Nanobody design against a UBL3-like ubiquitin domain-containing protein from Trebouxiophyceae

Target sequence: MGANEVAVRFRHTCGVDSGPYPFPLAASISSLKEKLLAEWPAEGPLAGERPASVAEIKLICSGKFLENNVVLGSLKHVLGEPGSDVVVTMHVVLRPPLPAKAPAAPKAKEPESKSCCCIS

Starting nanobody, numbered sequentially along the chain: QVQLQESGGGLVQAGGSLRLSCAAAGRTDSISIMGWFRQAPGKEREFVGTMNWAGGSTYYADSVKGRFIISRDNAKNTVYLQMNSLKPEDTAVYYCAALVGDLDSGEDISYWGQGTQVTVSS

Predicted starting complex, target first:
Amino acid sequence: MGANEVAVRFRHTCGVDSGPYPFPLAASISSLKEKLLAEWPAEGPLAGERPASVAEIKLICSGKFLENNVVLGSLKHVLGEPGSDVVVTMHVVLRPPLPAKAPAAPKAKEPESKSCCCIS
Amino acid sequence: QVQLQESGGGLVQAGGSLRLSCAAAGRTDSISIMGWFRQAPGKEREFVGTMNWAGGSTYYADSVKGRFIISRDNAKNTVYLQMNSLKPEDTAVYYCAALVGDLDSGEDISYWGQGTQVTVSS
């Protein structure tokens, strides 16, 4: 409700909405994704769709994909006047995970007796 | 870098159909999601639909659901927007967009085409 907050509703591809949740205008898009993941329902139509990380969550608002470092308050044309009771709707699309960078590859040769089970 | 080029726009009568194409070139192997957006005169750009590049699942805005179909050509890096039962309110410049993964940061980068005009006359 405060003058520095806005309510955001997340609309999922299956047609179910999450929220609305309040966010400060200073919040980043990445923090919106963190909240969405933290509040992901354990039951219902979304339960089997829970992403593994925020990197899989893509938000669409204002006719564009929103980048993680965008600050919520910078979207003023979509959000209306700050501090109002306006609820902003964002579409949630789950993208496939990015190909992993090679993890910090172990420099040591794994002696790998445990992976003997991977005899092909 | 990804370059996108839309084509297939034009003038069509209400109730008619058009198929738009979006040809992707460059480093297309990192595309994760393709999207269609549109901007009518005097209005802000709006979401039309997306296709997840892996698996091909689609998602549409309510205003076009059931009338528009996104597909891709497996032999080409081309995505289509089949627009059926067109209405005058579908008149807009249609844009193709691609989300491409950045392996270093784990962030996507959005690339956009130049747009193609669709005009639906009554």

All structures and binding changes here were computed predictions of each mutant's interface, and none was measured.

1. Swapping L to I at position 99, L to E at 103 and D to R at 108, all in CDR3, was predicted to be very damaging. No reliable pose emerged. L99 had rested against target K58 and F65, and D108 had formed a salt bridge with target R95. Facing that arginine with another plausibly caused repulsion, though the swaps were not separated.

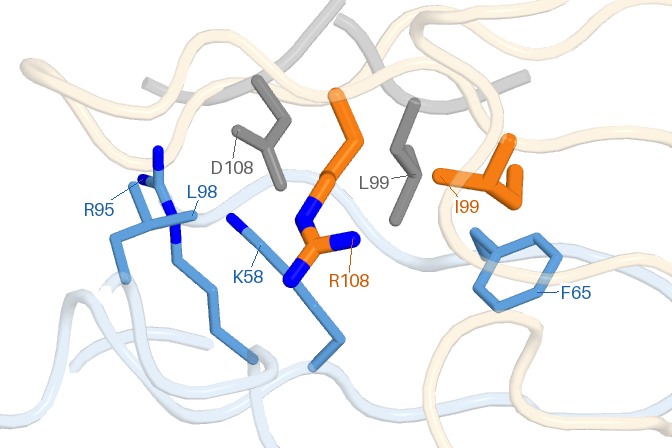
Nanobody swaps D to R at 108 and L to I at 99 near target K58, F65 and R95, with old side chains gray, new ones orange and target residues blue. Dashes in these pictures mark polar contacts in a single prediction; some don't hold up in repeat predictions, and the text doesn't count them.

2. Y to E at position 59 in CDR2, with L to F at 103 and D to E at 104 in CDR3, was expected to hurt badly. The mutant could not be placed with confidence. Y59 had lain against target T13 and H91 and hydrogen-bonded to H91, while the other two contributed little contact. Losing the ring for a charge was one possible cause.

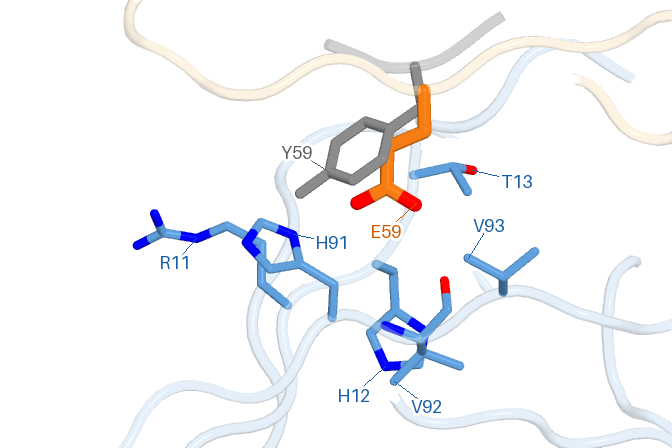
Y to E at nanobody position 59, with target T13, H91 and V93.

3. The calculation strongly disfavored L to V at position 99, D to R at 104 and D to G at 108, all in CDR3. The binding mode became uncertain. Valine offered less reach toward target K58 and F65, and glycine could not pair with target R95. Removing two acids and adding a base probably also suited this positive patch poorly.

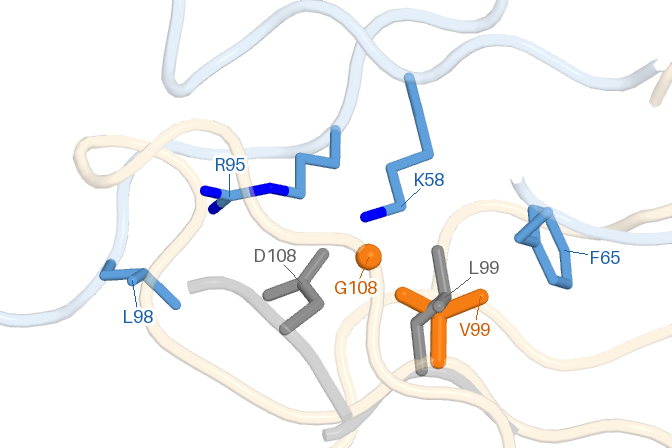
D to G at 108 and L to V at 99, overlaid on the incumbent's pose near target K58, F65 and R95.

4. D to Y at position 108 in CDR3 was, on its own, predicted to be severely damaging. No dependable complex was found. Tyrosine removed the charge that had paired with target R95 and added bulk, suggesting that this site needed a compact acid.

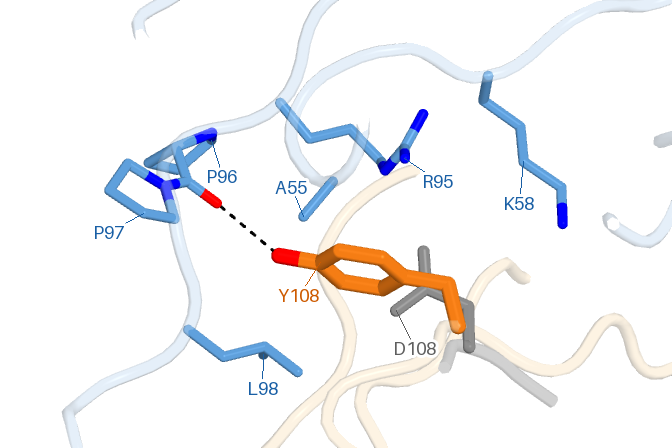
D to Y at nanobody position 108, with target K58, R95 and P96.

5. S to T at position 110 in CDR3 was expected to help, and this mutant became the incumbent. Both residues only grazed target F65, so the contacts did not explain the gain. Threonine kept the hydroxyl and added a branch that may have steadied the backbone.

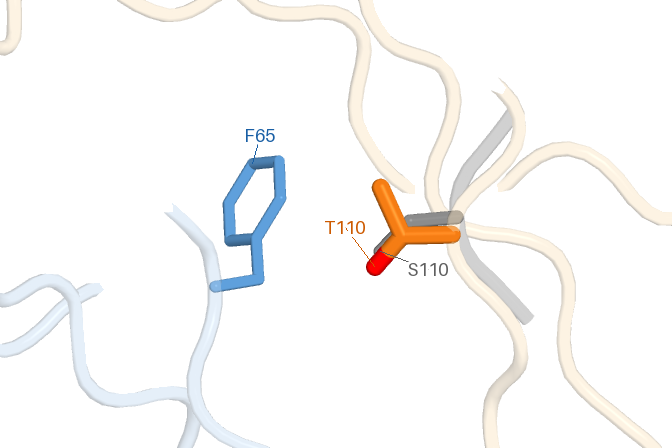
S to T at nanobody position 110, beside target F65.

6. S to G at position 30 and I to V at 33 in CDR1, plus T to Y at 110 in CDR3, were heavily disfavored by the calculation. No trustworthy pose remained. I33 had nestled among target K58, F65, V93 and R95, and valine may have underfilled that space. A looser CDR1 or crowding at 110 could also have contributed.

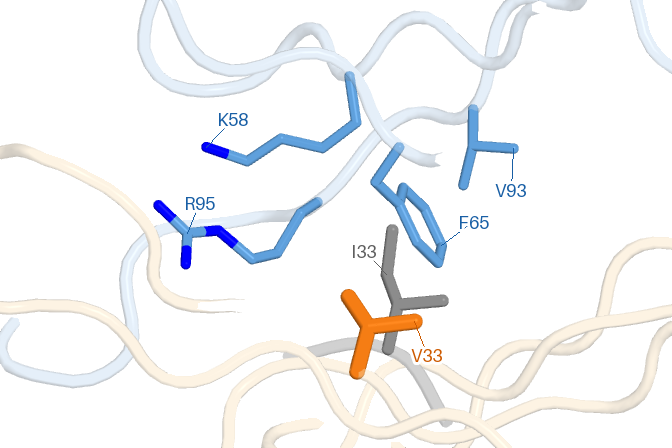
I to V at nanobody position 33, among target K58, F65, V93 and R95.

7. N to D at position 52 in CDR2, with G to D at 106 and D to S at 108 in CDR3, was expected to hurt greatly. The pose was unresolved. N52 had hydrogen-bonded to the backbone of target L94, and aspartate lacked its donor group. In the incumbent, D108 had bridged both target K58 and R95, and the new acid at 106 evidently did not rescue the combination.

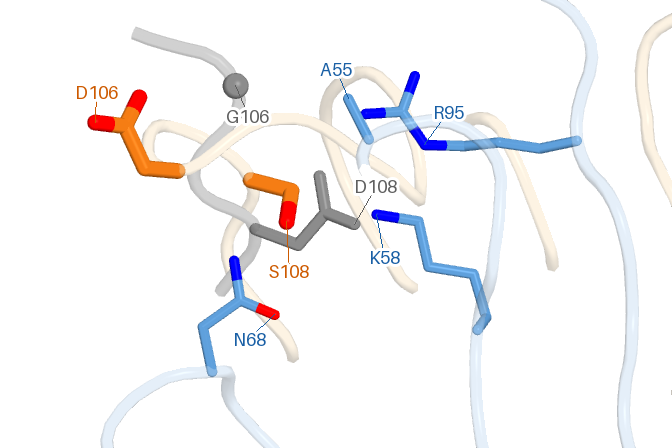
D to S at 108 and G to D at 106, overlaid on the incumbent's pose near target K58, N68 and R95.

8. S to G at position 30 in CDR1, with L to F at 99 and D to F at 102 in CDR3, was predicted to be highly damaging. No convincing placement was found. Only L99 had made substantial contact, with target K58 and F65, and a rigid ring may have fitted poorly there. Blame could not be assigned to one swap.

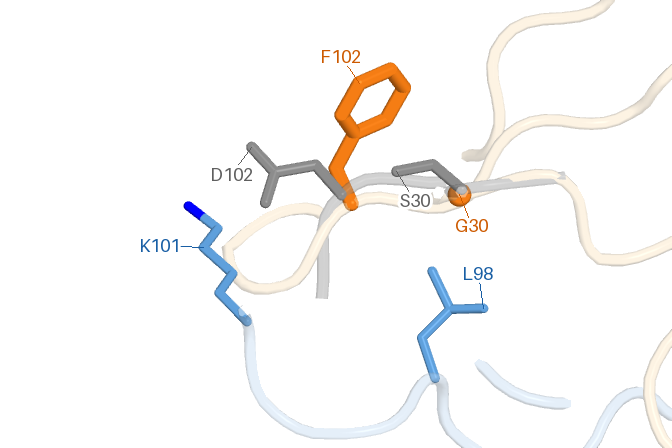
D to F at 102 and S to G at 30, overlaid on the incumbent's pose near target L98 and K101.

9. L to D at position 99 in CDR3 was predicted to be tolerated, with no real change, so the incumbent stayed. Aspartate kept leucine's contacts with target K58 and F65 and added salt bridges to K58 and R95. Nanobody A97 also reached target F65, and D108 reached target E67. The cost of stripping water from a charge may have offset these gains.

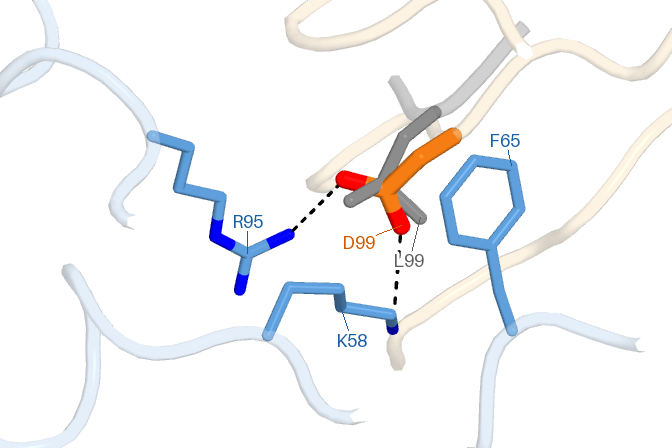
L to D at nanobody position 99, with target K58, F65 and R95.

10. The calculation was indifferent to Y to T at position 59 in CDR2, combined with G to F at 101 and L to A at 103 in CDR3, and none was kept. The pose shifted. T59 gave up target H91 but hydrogen-bonded to T13 and touched V93. F101 lay against target L98 and P99, while A103 lost leucine's contact with L98. Gains and losses apparently balanced.

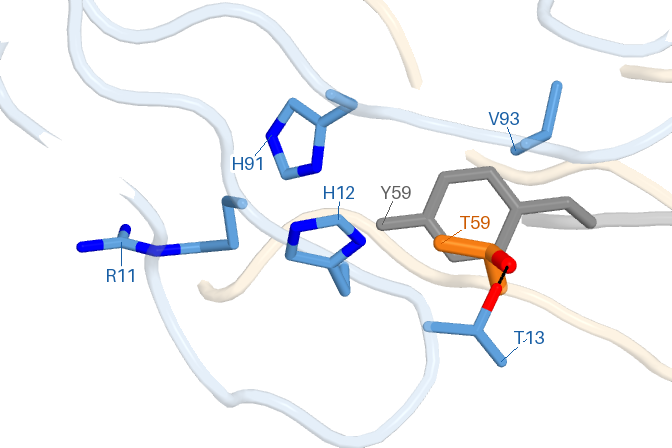
Y to T at nanobody position 59, with target T13, H91 and V93.

11. Y to S at position 59 in CDR2, with G to A at 101 and G to P at 106 in CDR3, was expected to hurt. In a shifted pose, S59 touched target T13 but lost H91 and made no replacement hydrogen bond. A101 and P106 offered little contact. A new hydrogen bond from nanobody E107 to the backbone of target N68 seemingly did not compensate.

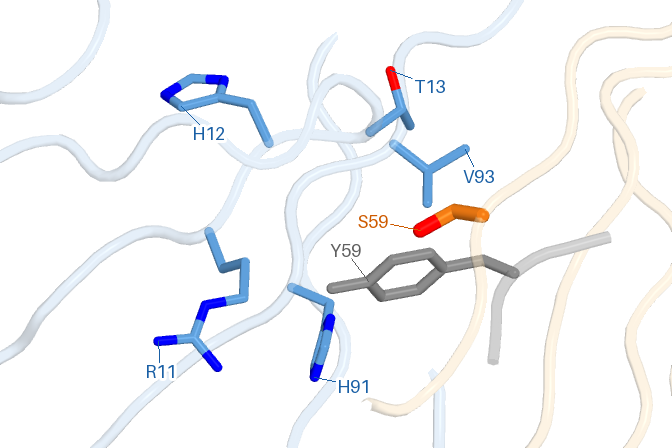
Y to S at nanobody position 59, with target T13, H91 and V93.

12. S to A at position 32 in CDR1, with L to D at 99 and I to K at 109 in CDR3, was predicted to be advantageous, and all three entered the incumbent. A32 kept serine's contact with target R95, and K109 newly brushed target E67. D99 again bridged target K58 and R95, while D108 released R95 and hydrogen-bonded to the backbone of target N68. Since D99 alone had been neutral, the gain appeared to need one or both of its companions.

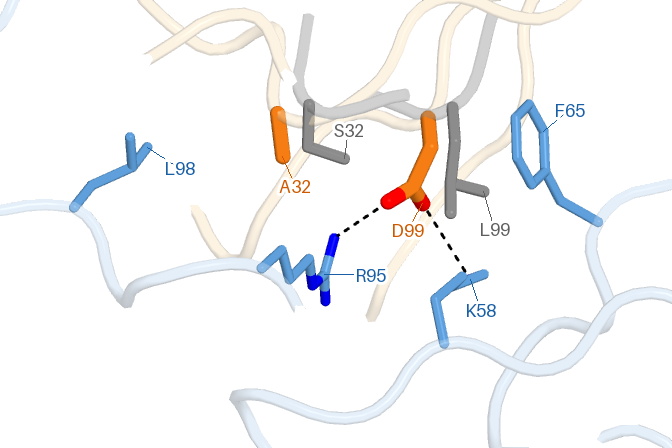
L to D at 99 and S to A at 32, near target K58, F65 and R95.

13. L to Y at position 103 in CDR3 was expected to make no difference and was not kept. Neither residue held a steady contact, which probably explained the tolerance, although nanobody T110 lost a hydrogen bond to target E67.

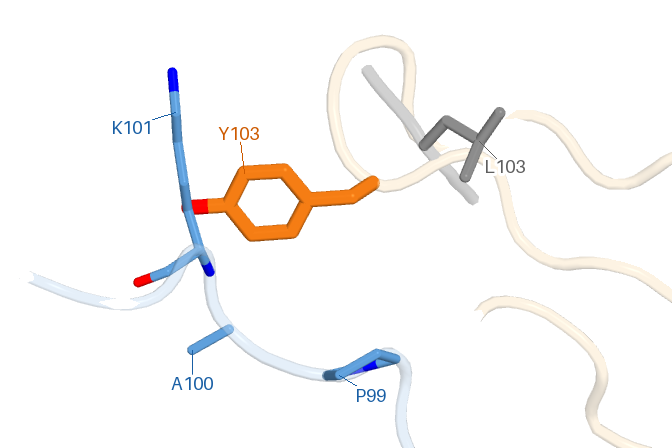
L to Y at nanobody position 103, with target P99, A100 and K101.

14. The calculation favored I to L at position 33 in CDR1, G to T at 55 in CDR2 and V to T at 100 in CDR3, giving a new incumbent. L33 kept target K58, F65 and R95 but left V93, which nanobody Y59 picked up. Nanobody A32 and A54 gained contact with target P96. T55 made no stable contact and T100 only skimmed target R95 and L98, so the benefit may have come from a subtle reseating of the loops.

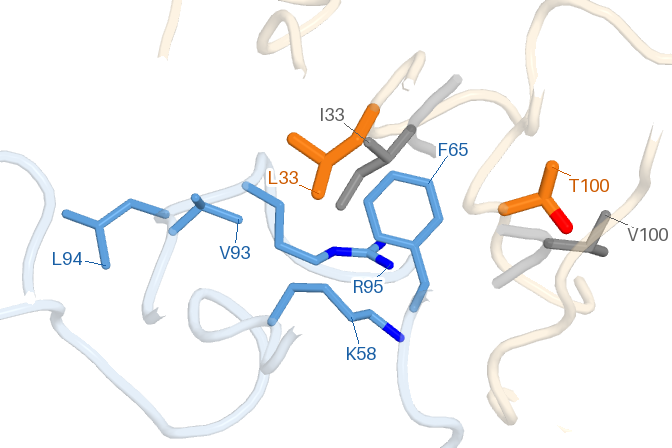
I to L at 33 and V to T at 100, near target K58, F65, V93 and R95.

15. D to Y at position 108, K to N at 109 and T to L at 110, all in CDR3, were predicted to be deeply damaging. No credible pose survived. Tyrosine could not maintain D108's salt bridge with target K58, and leucine lacked the hydroxyl with which T110 had bonded to target E67. The result echoed mutant 4.

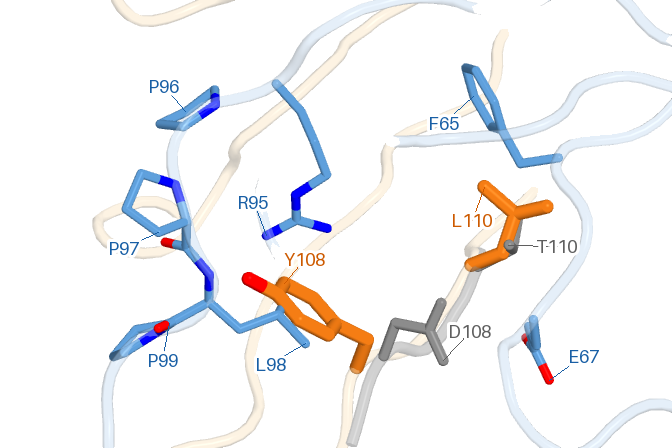
D to Y at 108 and T to L at 110, overlaid on the incumbent's pose near target F65, E67 and R95.

Mutant 14, carrying the swaps from mutants 5 and 12, was the best design, with a confident interface and far better predicted binding than the start.

Final nanobody: QVQLQESGGGLVQAGGSLRLSCAAAGRTDSIALMGWFRQAPGKEREFVGTMNWATGSTYYADSVKGRFIISRDNAKNTVYLQMNSLKPEDTAVYYCAADTGDLDSGEDKTYWGQGTQVTVSS

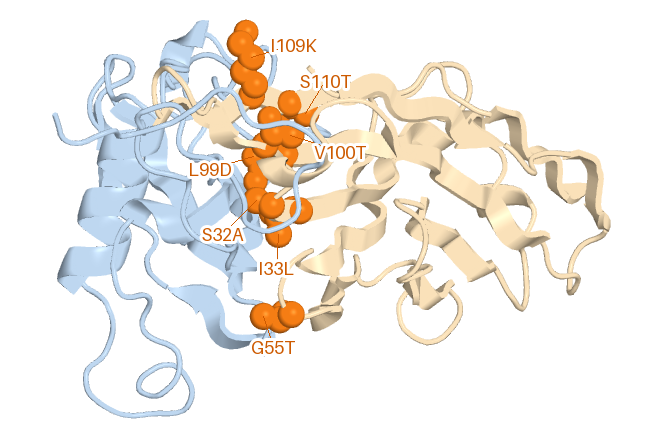
The final complex, with the target pale blue, the nanobody pale orange and side chains changed from the start as orange spheres.

The predictions favored acids facing target K58 and R95. Aspartate at nanobody position 108 had the clearest support, while aspartate at 99 helped only in combination. The best design also covered target I60 and F65 with hydrophobic L33 and framework F37 and F47, and anchored the target backbone at G63 and L94 through R45 and N52. Hydroxyl-bearing side chains suited the edges, with Y59 at target H91 and T110 at target E67. The main thing to avoid was replacing D108, which was disfavored every time. Valine at 33, isoleucine, valine or phenylalanine at 99, aspartate at 52, glutamate or serine at 59 and bulky residues at 110 were also suspect, though tested only alongside other swaps.